# Designing a minibinder against a dTTP/UTP pyrophosphatase

A surface that mixes charged and nonpolar side chains poses a chemical problem: a binder must cover the nonpolar patches without depriving nearby charges of water or partners. Such a site, formed from helices, strands and loops, was the object of a 66-residue minibinder against the dTTP/UTP pyrophosphatase of Verrucomicrobiota. All structures and binding effects described here were inferred by computation, and none was observed experimentally.

Target sequence: MTKLILASASPRRKQLLAELGLTFDVMVADVTEHEDPETDPRVMVTHNAALKADWVATRHPDAYVLGADTTVFIDQRVLNKPADLAEARVMLKKLSGRTHTVFTGVALRRVADGLRIDEGVTSEVTFKAFDDAVIDAYFKIVNPLDKAGAYGIQDGRELIVAGWQGSFSNIMGLPMEALKQILARCGLVK

Starting binder sequence: MLSKDEKILEKLVDLAIELYDKGELKAAFEATSLFRDHFFEAVKKNKKKISKYLKIYERFLNKYFR

Each variant was compared with the baseline, the best design up to that point, and its changes were discarded unless stated otherwise. Changes always refer to the binder. Because they came in pairs, their individual effects could not be separated.

## 1. Leu54Thr/Tyr57Ile

In the binder's third helix, Leu54 lay against target Thr58, Pro61 and Val111, while Tyr57 touched Thr58 and hydrogen-bonded to target Asp54. Predicted affinity decreased. Both replacements reached only Thr58, suggesting that the shorter side chains sacrificed useful nonpolar coverage and a polar partner for the aspartate.

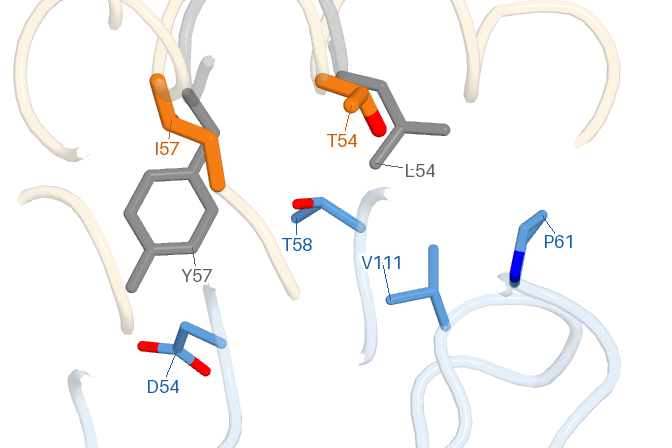
Leu54Thr/Tyr57Ile near target Asp54, Thr58, Pro61 and Val111, with old side chains gray, new ones orange and target residues blue. Only one of the repeated predictions is pictured each time, with dashes for its possible hydrogen bonds; only those that persist from model to model count as bonds in the text.

## 2. Arg36Phe/Tyr57Ala

Arg36, in the binder's second helix, touched target Ala50 and Arg116 and formed a salt bridge with target Asp54, which Tyr57 also engaged. The calculation strongly disfavored this variant. The binder shifted, Phe36 rested on target Asp54 and Thr58, and Ala57 scarcely reached Thr58. Covering a carboxylate while removing its polar partners was probably costly.

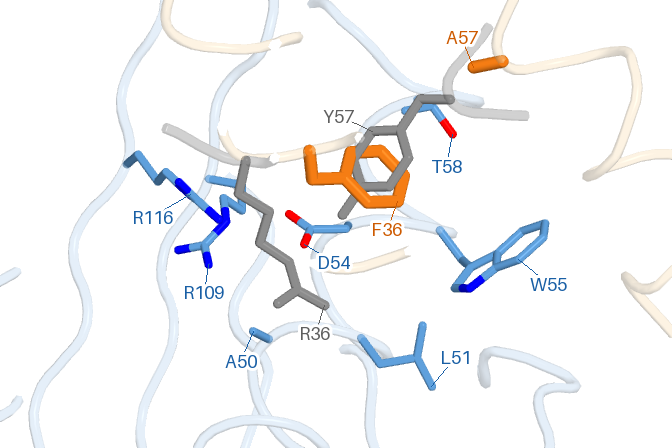
Arg36Phe/Tyr57Ala near target Ala50, Asp54, Thr58 and Arg116.

## 3. Arg36Asn/Leu61His

Binder Arg36 supplied the salt bridge, and Leu61, in the third helix, covered target Asp54, Trp55 and Thr58. Predicted affinity decreased sharply. No reliable binding arrangement emerged, perhaps because asparagine lacks arginine's reach and charge, and histidine is more polar than leucine.

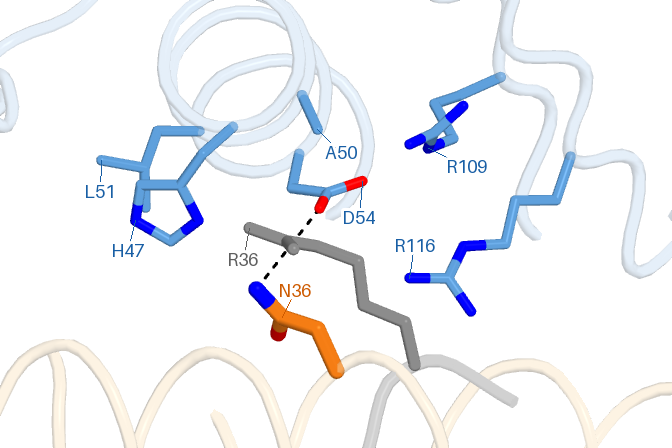
Arg36Asn near target Ala50, Asp54, Arg109 and Arg116.

## 4. Phe40Tyr/Phe65Lys

Binder Phe40, in the second helix, lay across target Arg109, Val111, Gly114, Leu115 and Arg116, while Phe65, in the terminal loop, touched target Val31. Predicted affinity increased, and the variant became the baseline.

Tyr40 preserved the ring's contacts and added a hydrogen bond to target Asp54, while Lys65 formed a salt bridge with target Asp30. Binder Tyr64 and Arg66 now engaged target Val31, although hydrogen bonds to target His47 and Arg59 disappeared. Supplying partners to the aspartates without giving up aromatic packing plausibly explained the gain.

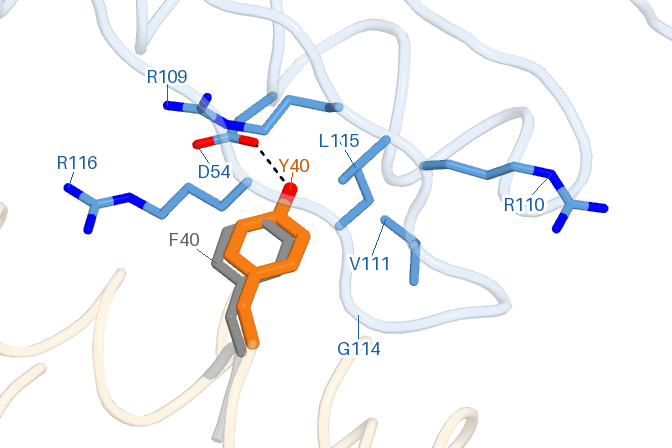
Phe40Tyr near target Asp54, Arg109, Val111 and Arg116.

## 5. Phe39Val/Lys44Glu

In the binder's second helix, Phe39 contacted target Val111 and Lys44 contacted target Gly114. This pair was heavily disfavored by the calculation. Val39 made no lasting contact and Glu44 only grazed Gly114, so thinner coverage of this patch was a likely cause.

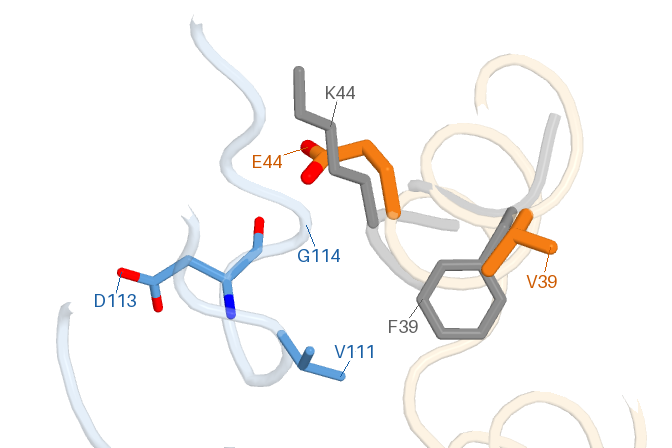
Phe39Val/Lys44Glu near target Val111, Asp113 and Gly114.

## 6. Tyr40Glu/Val43Thr

Binder Tyr40 linked target Asp54 to the strands around Val111, and binder Val43, a turn further along, touched target Gly114. A large decrease in predicted affinity followed. The binder could not be placed with confidence. Despite the nearby target arginines, glutamate may have been unsuitable because it removed the ring and brought negative charge toward Asp54.

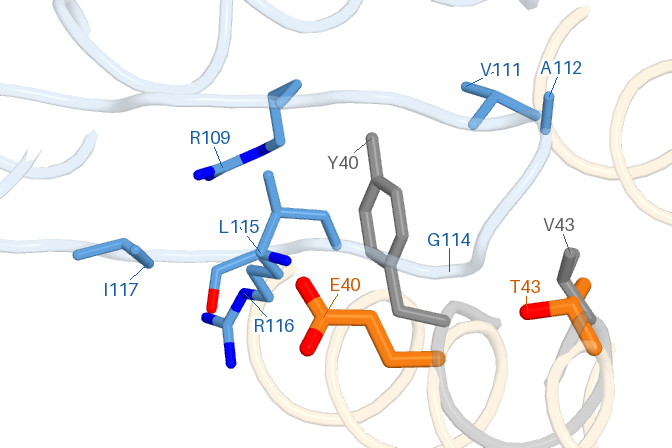
Tyr40Glu/Val43Thr, overlaid on the baseline pose, near target Arg109, Val111, Gly114 and Arg116.

## 7. Arg36Gln/Phe39Tyr

Binder Arg36 paired with target Asp54, and Phe39 rested on target Val111. The calculation disfavored the changes. Tyr39 still covered Val111, whereas Gln36 hydrogen-bonded to target Arg116. That neutral interaction apparently did not compensate for the missing salt bridge.

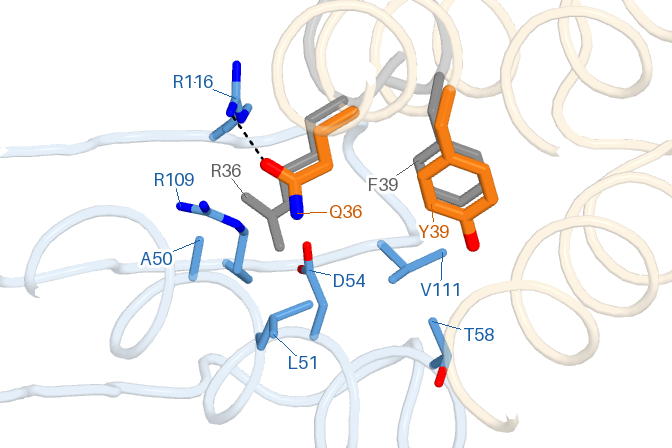
Arg36Gln/Phe39Tyr near target Asp54, Val111 and Arg116.

## 8. Ser33Asp/Ile50Met

Ser33, in the binder's second helix, only brushed target Arg116, and Ile50, in the third, was similarly marginal at target Val111 and Ala112. The variant was favored by the calculation and became the baseline.

Asp33 formed a salt bridge and a backbone hydrogen bond with Arg116, despite lying near target Asp118. Met50 settled against target Pro61, Val111 and Ala112, and binder Lys47 also reached Ala112. Charge pairing and methionine's longer, flexible chain could each have helped.

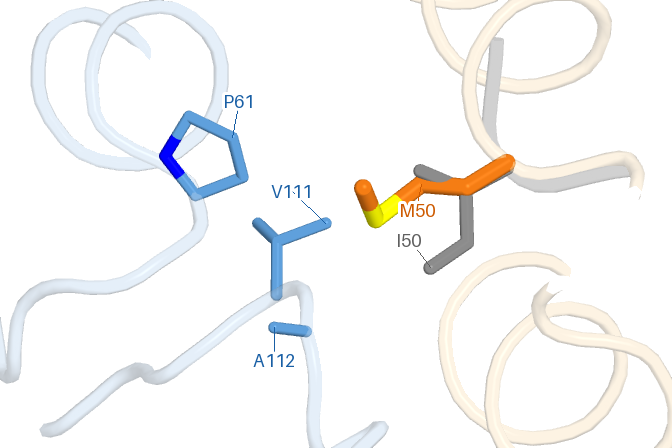
Ile50Met near target Pro61, Val111 and Ala112.

## 9. Leu25Lys/Tyr40Lys

Leu25, early in the binder's second helix, touched target Asp36, while Tyr40 spanned target Asp54 and the strands. Predicted affinity decreased greatly, and the binding arrangement became uncertain. Both lysines had aspartates nearby, but the one at position 40 would also have faced target arginines, without a ring to pack against them.

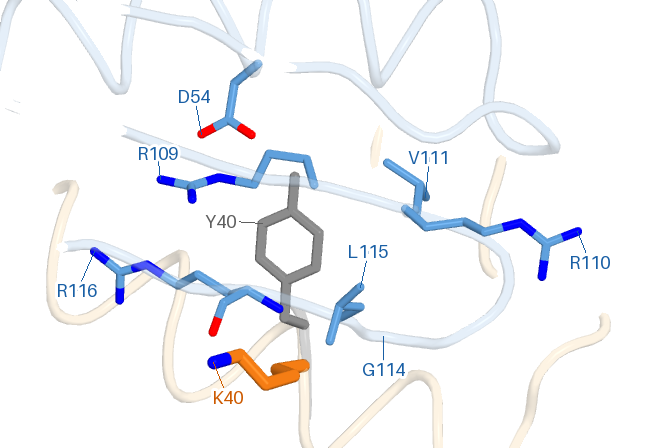
Tyr40Lys, overlaid on the baseline pose, near target Asp54, Arg109, Val111 and Arg116.

## 10. Phe29His/Leu61Lys

Binder Phe29, in the second helix, nestled among target His34, Thr39, Val43 and His47, and Leu61 covered target Trp55 and Thr58. The calculation strongly disfavored the pair and found no dependable placement. Making both nonpolar contacts more polar probably reduced the benefit of burying them.

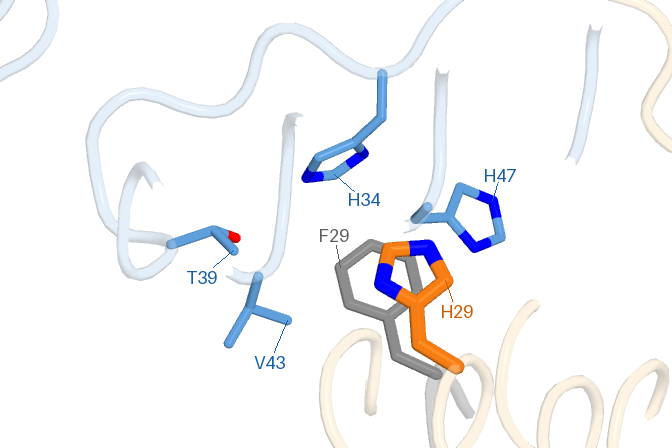
Phe29His, overlaid on the baseline pose, near target His34, Thr39, Val43 and His47.

## 11. Arg36Tyr/Leu61Val

Binder Arg36 bridged to target Asp54, while Leu61 contacted target Trp55 and Thr58. The decrease in predicted affinity was large. Tyr36 hydrogen-bonded to Asp54, and Val61 exchanged Thr58 for target Leu51, but binder Asp33 lost its backbone hydrogen bond and Tyr40 no longer packed against Asp54. A bulky neutral donor seemed a poor substitute for arginine.

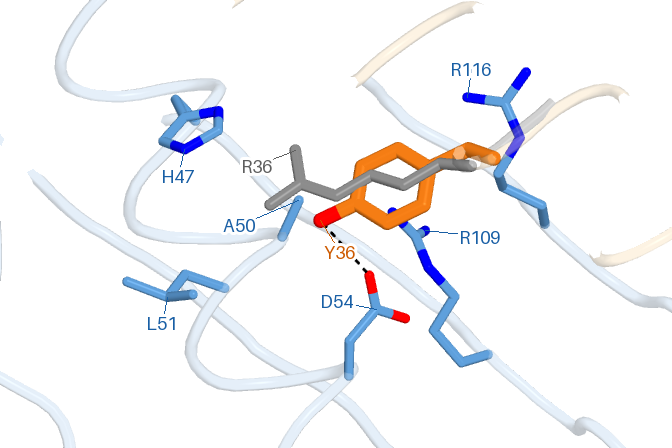
Arg36Tyr near target Ala50, Asp54, Arg109 and Arg116.

## 12. Leu61Lys/Arg66Ile

Binder Leu61 lay on target Trp55 and Thr58, and the terminal Arg66 packed and hydrogen-bonded against target Asp30 and Val31. This variant was markedly disfavored by the calculation. Lys61 bonded to the backbone of Thr58 but approached the positive target Arg59, and Ile66 left the loop for a backbone hydrogen bond with Arg59. Binder Leu25 and Phe29 also lost contacts. Repulsion and the loss of loop anchoring may both have contributed.

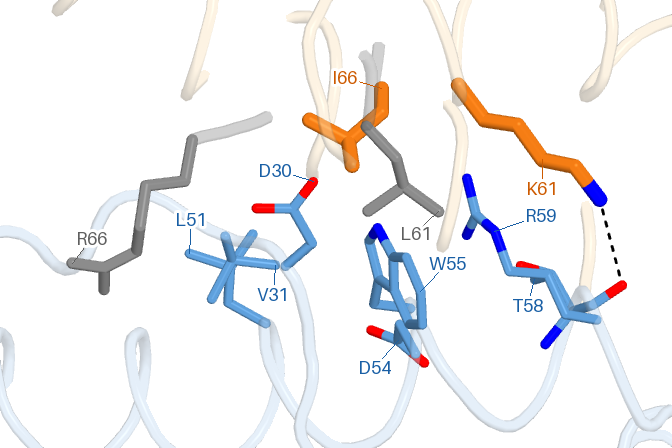
Leu61Lys/Arg66Ile near target Asp30, Val31, Trp55, Thr58 and Arg59.

## 13. Thr32Ile/Arg36Val

In the binder's second helix, Thr32 touched target His47 and Arg36 paired with target Asp54. Predicted affinity decreased. Ile32 retained the histidine contact, but Val36 reached only target Arg116, and binder Asp33 lost its backbone hydrogen bond. The absent salt bridge was again a likely factor.

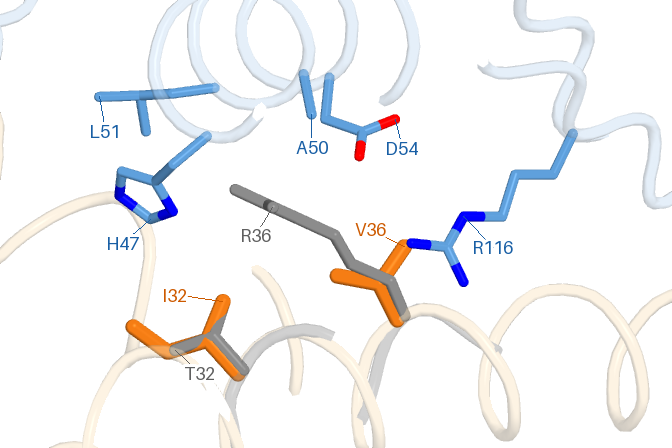
Thr32Ile/Arg36Val near target His47, Asp54 and Arg116.

## 14. Leu61Met/Lys65Val

Binder Leu61 and Lys65 both touched target Trp55, with Leu61 also covering Thr58 and Lys65 pairing with Asp30. The calculation disfavored their replacement. Met61 kept only Trp55, Val65 made marginal contacts, and binder Tyr64 lost a hydrogen bond to target His47. The binder's tail appeared less firmly held without the charge pair.

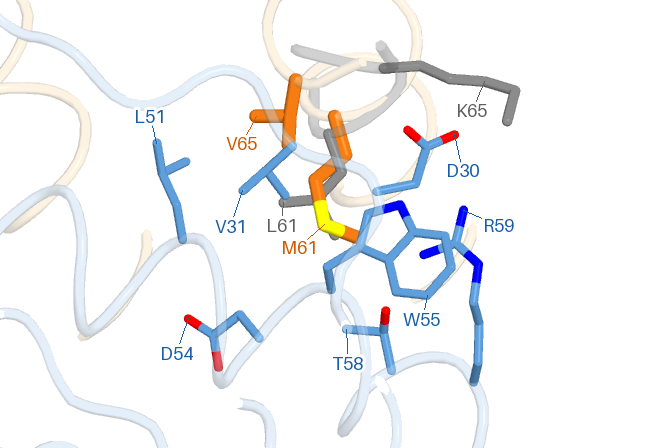
Leu61Met/Lys65Val near target Asp30, Val31, Trp55 and Thr58.

## 15. Phe39Asn/Tyr40His

The adjacent binder rings Phe39 and Tyr40 both covered target Val111, with Tyr40 extending to Asp54. Predicted affinity decreased steeply, and no trustworthy arrangement was obtained. The smaller, more polar replacements probably could not cover the same surface.

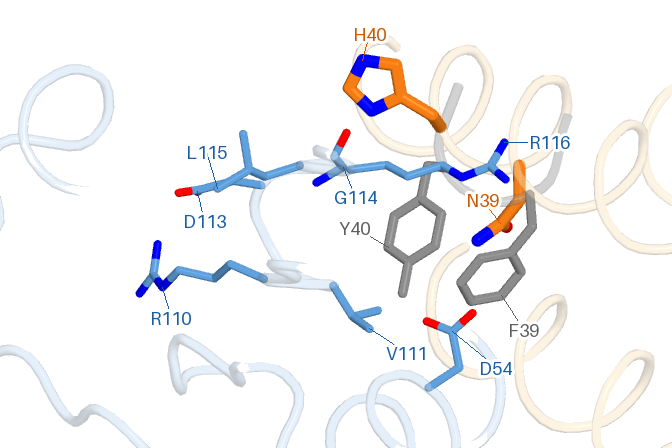
Phe39Asn/Tyr40His, overlaid on the baseline pose, near target Asp54, Val111, Gly114 and Arg116.

## 16. Leu54Phe/Glu58Trp

In the binder's third helix, Leu54 now touched only target Thr58, and Glu58 barely reached target Arg59. The variant was disfavored by the calculation. Phe54 extended to target Pro61 and Val111, while Trp58 hydrogen-bonded to Thr58 and lay against it and Arg59. However, binder Asp33, Lys47 and Met50 each lost an interaction. The added bulk may have disturbed the fit, although the contacts alone did not explain the result.

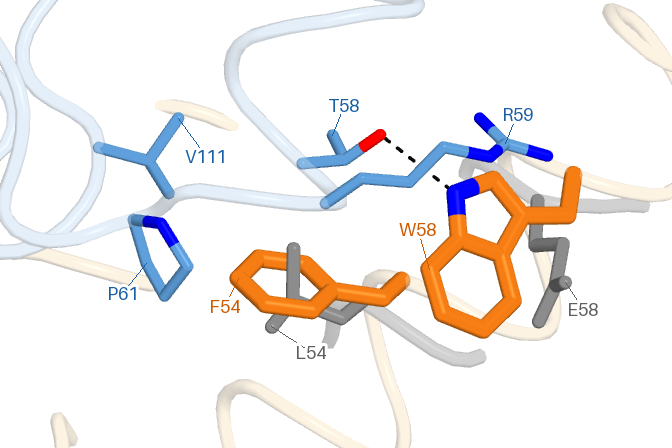
Leu54Phe/Glu58Trp near target Thr58, Arg59, Pro61 and Val111.

## What the target wants from a binder

The best design was variant 8, carrying Ser33Asp/Phe40Tyr/Ile50Met/Phe65Lys. Its interface was modelled with confidence, and its predicted affinity exceeded that of the starting design.

Final binder sequence: MLSKDEKILEKLVDLAIELYDKGELKAAFEATDLFRDHFYEAVKKNKKKMSKYLKIYERFLNKYKR

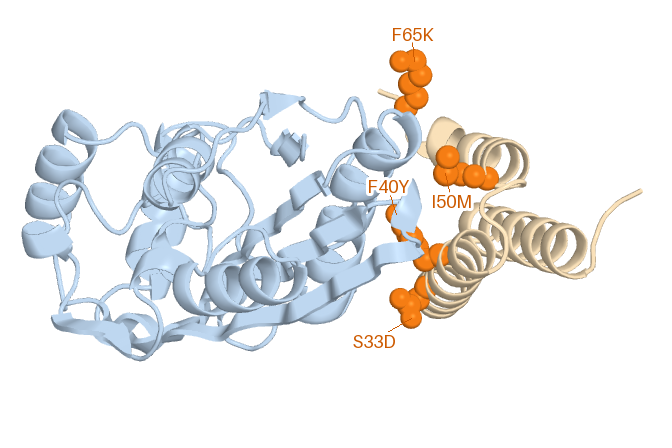
The final complex, with the target pale blue, the binder pale orange and side chains differing from the start as orange spheres.

The predictions favored surrounding target Asp54 with binder Arg36, Tyr40 and Tyr57, which supplied positive charge and hydrogen bonds. Further charge pairs, binder Asp33 with target Arg116 and binder Lys65 with target Asp30, accompanied the gains, and binder Arg66 helped hold the neighboring loop.

Nonpolar coverage was favored elsewhere: binder rings at 39 and 40 and methionine at 50 around target Val111, phenylalanine at 29 beside target His47, and leucines at 54 and 61 along the target helix bearing Trp55 and Thr58.

Within the limits of paired changes, the predictions argued against neutralizing binder position 36, placing charged or smaller polar residues at 40, shrinking 39 or 57, and making 29 or 61 polar. Added bulk at 54 and 58 was also disfavored, even though it created new contacts.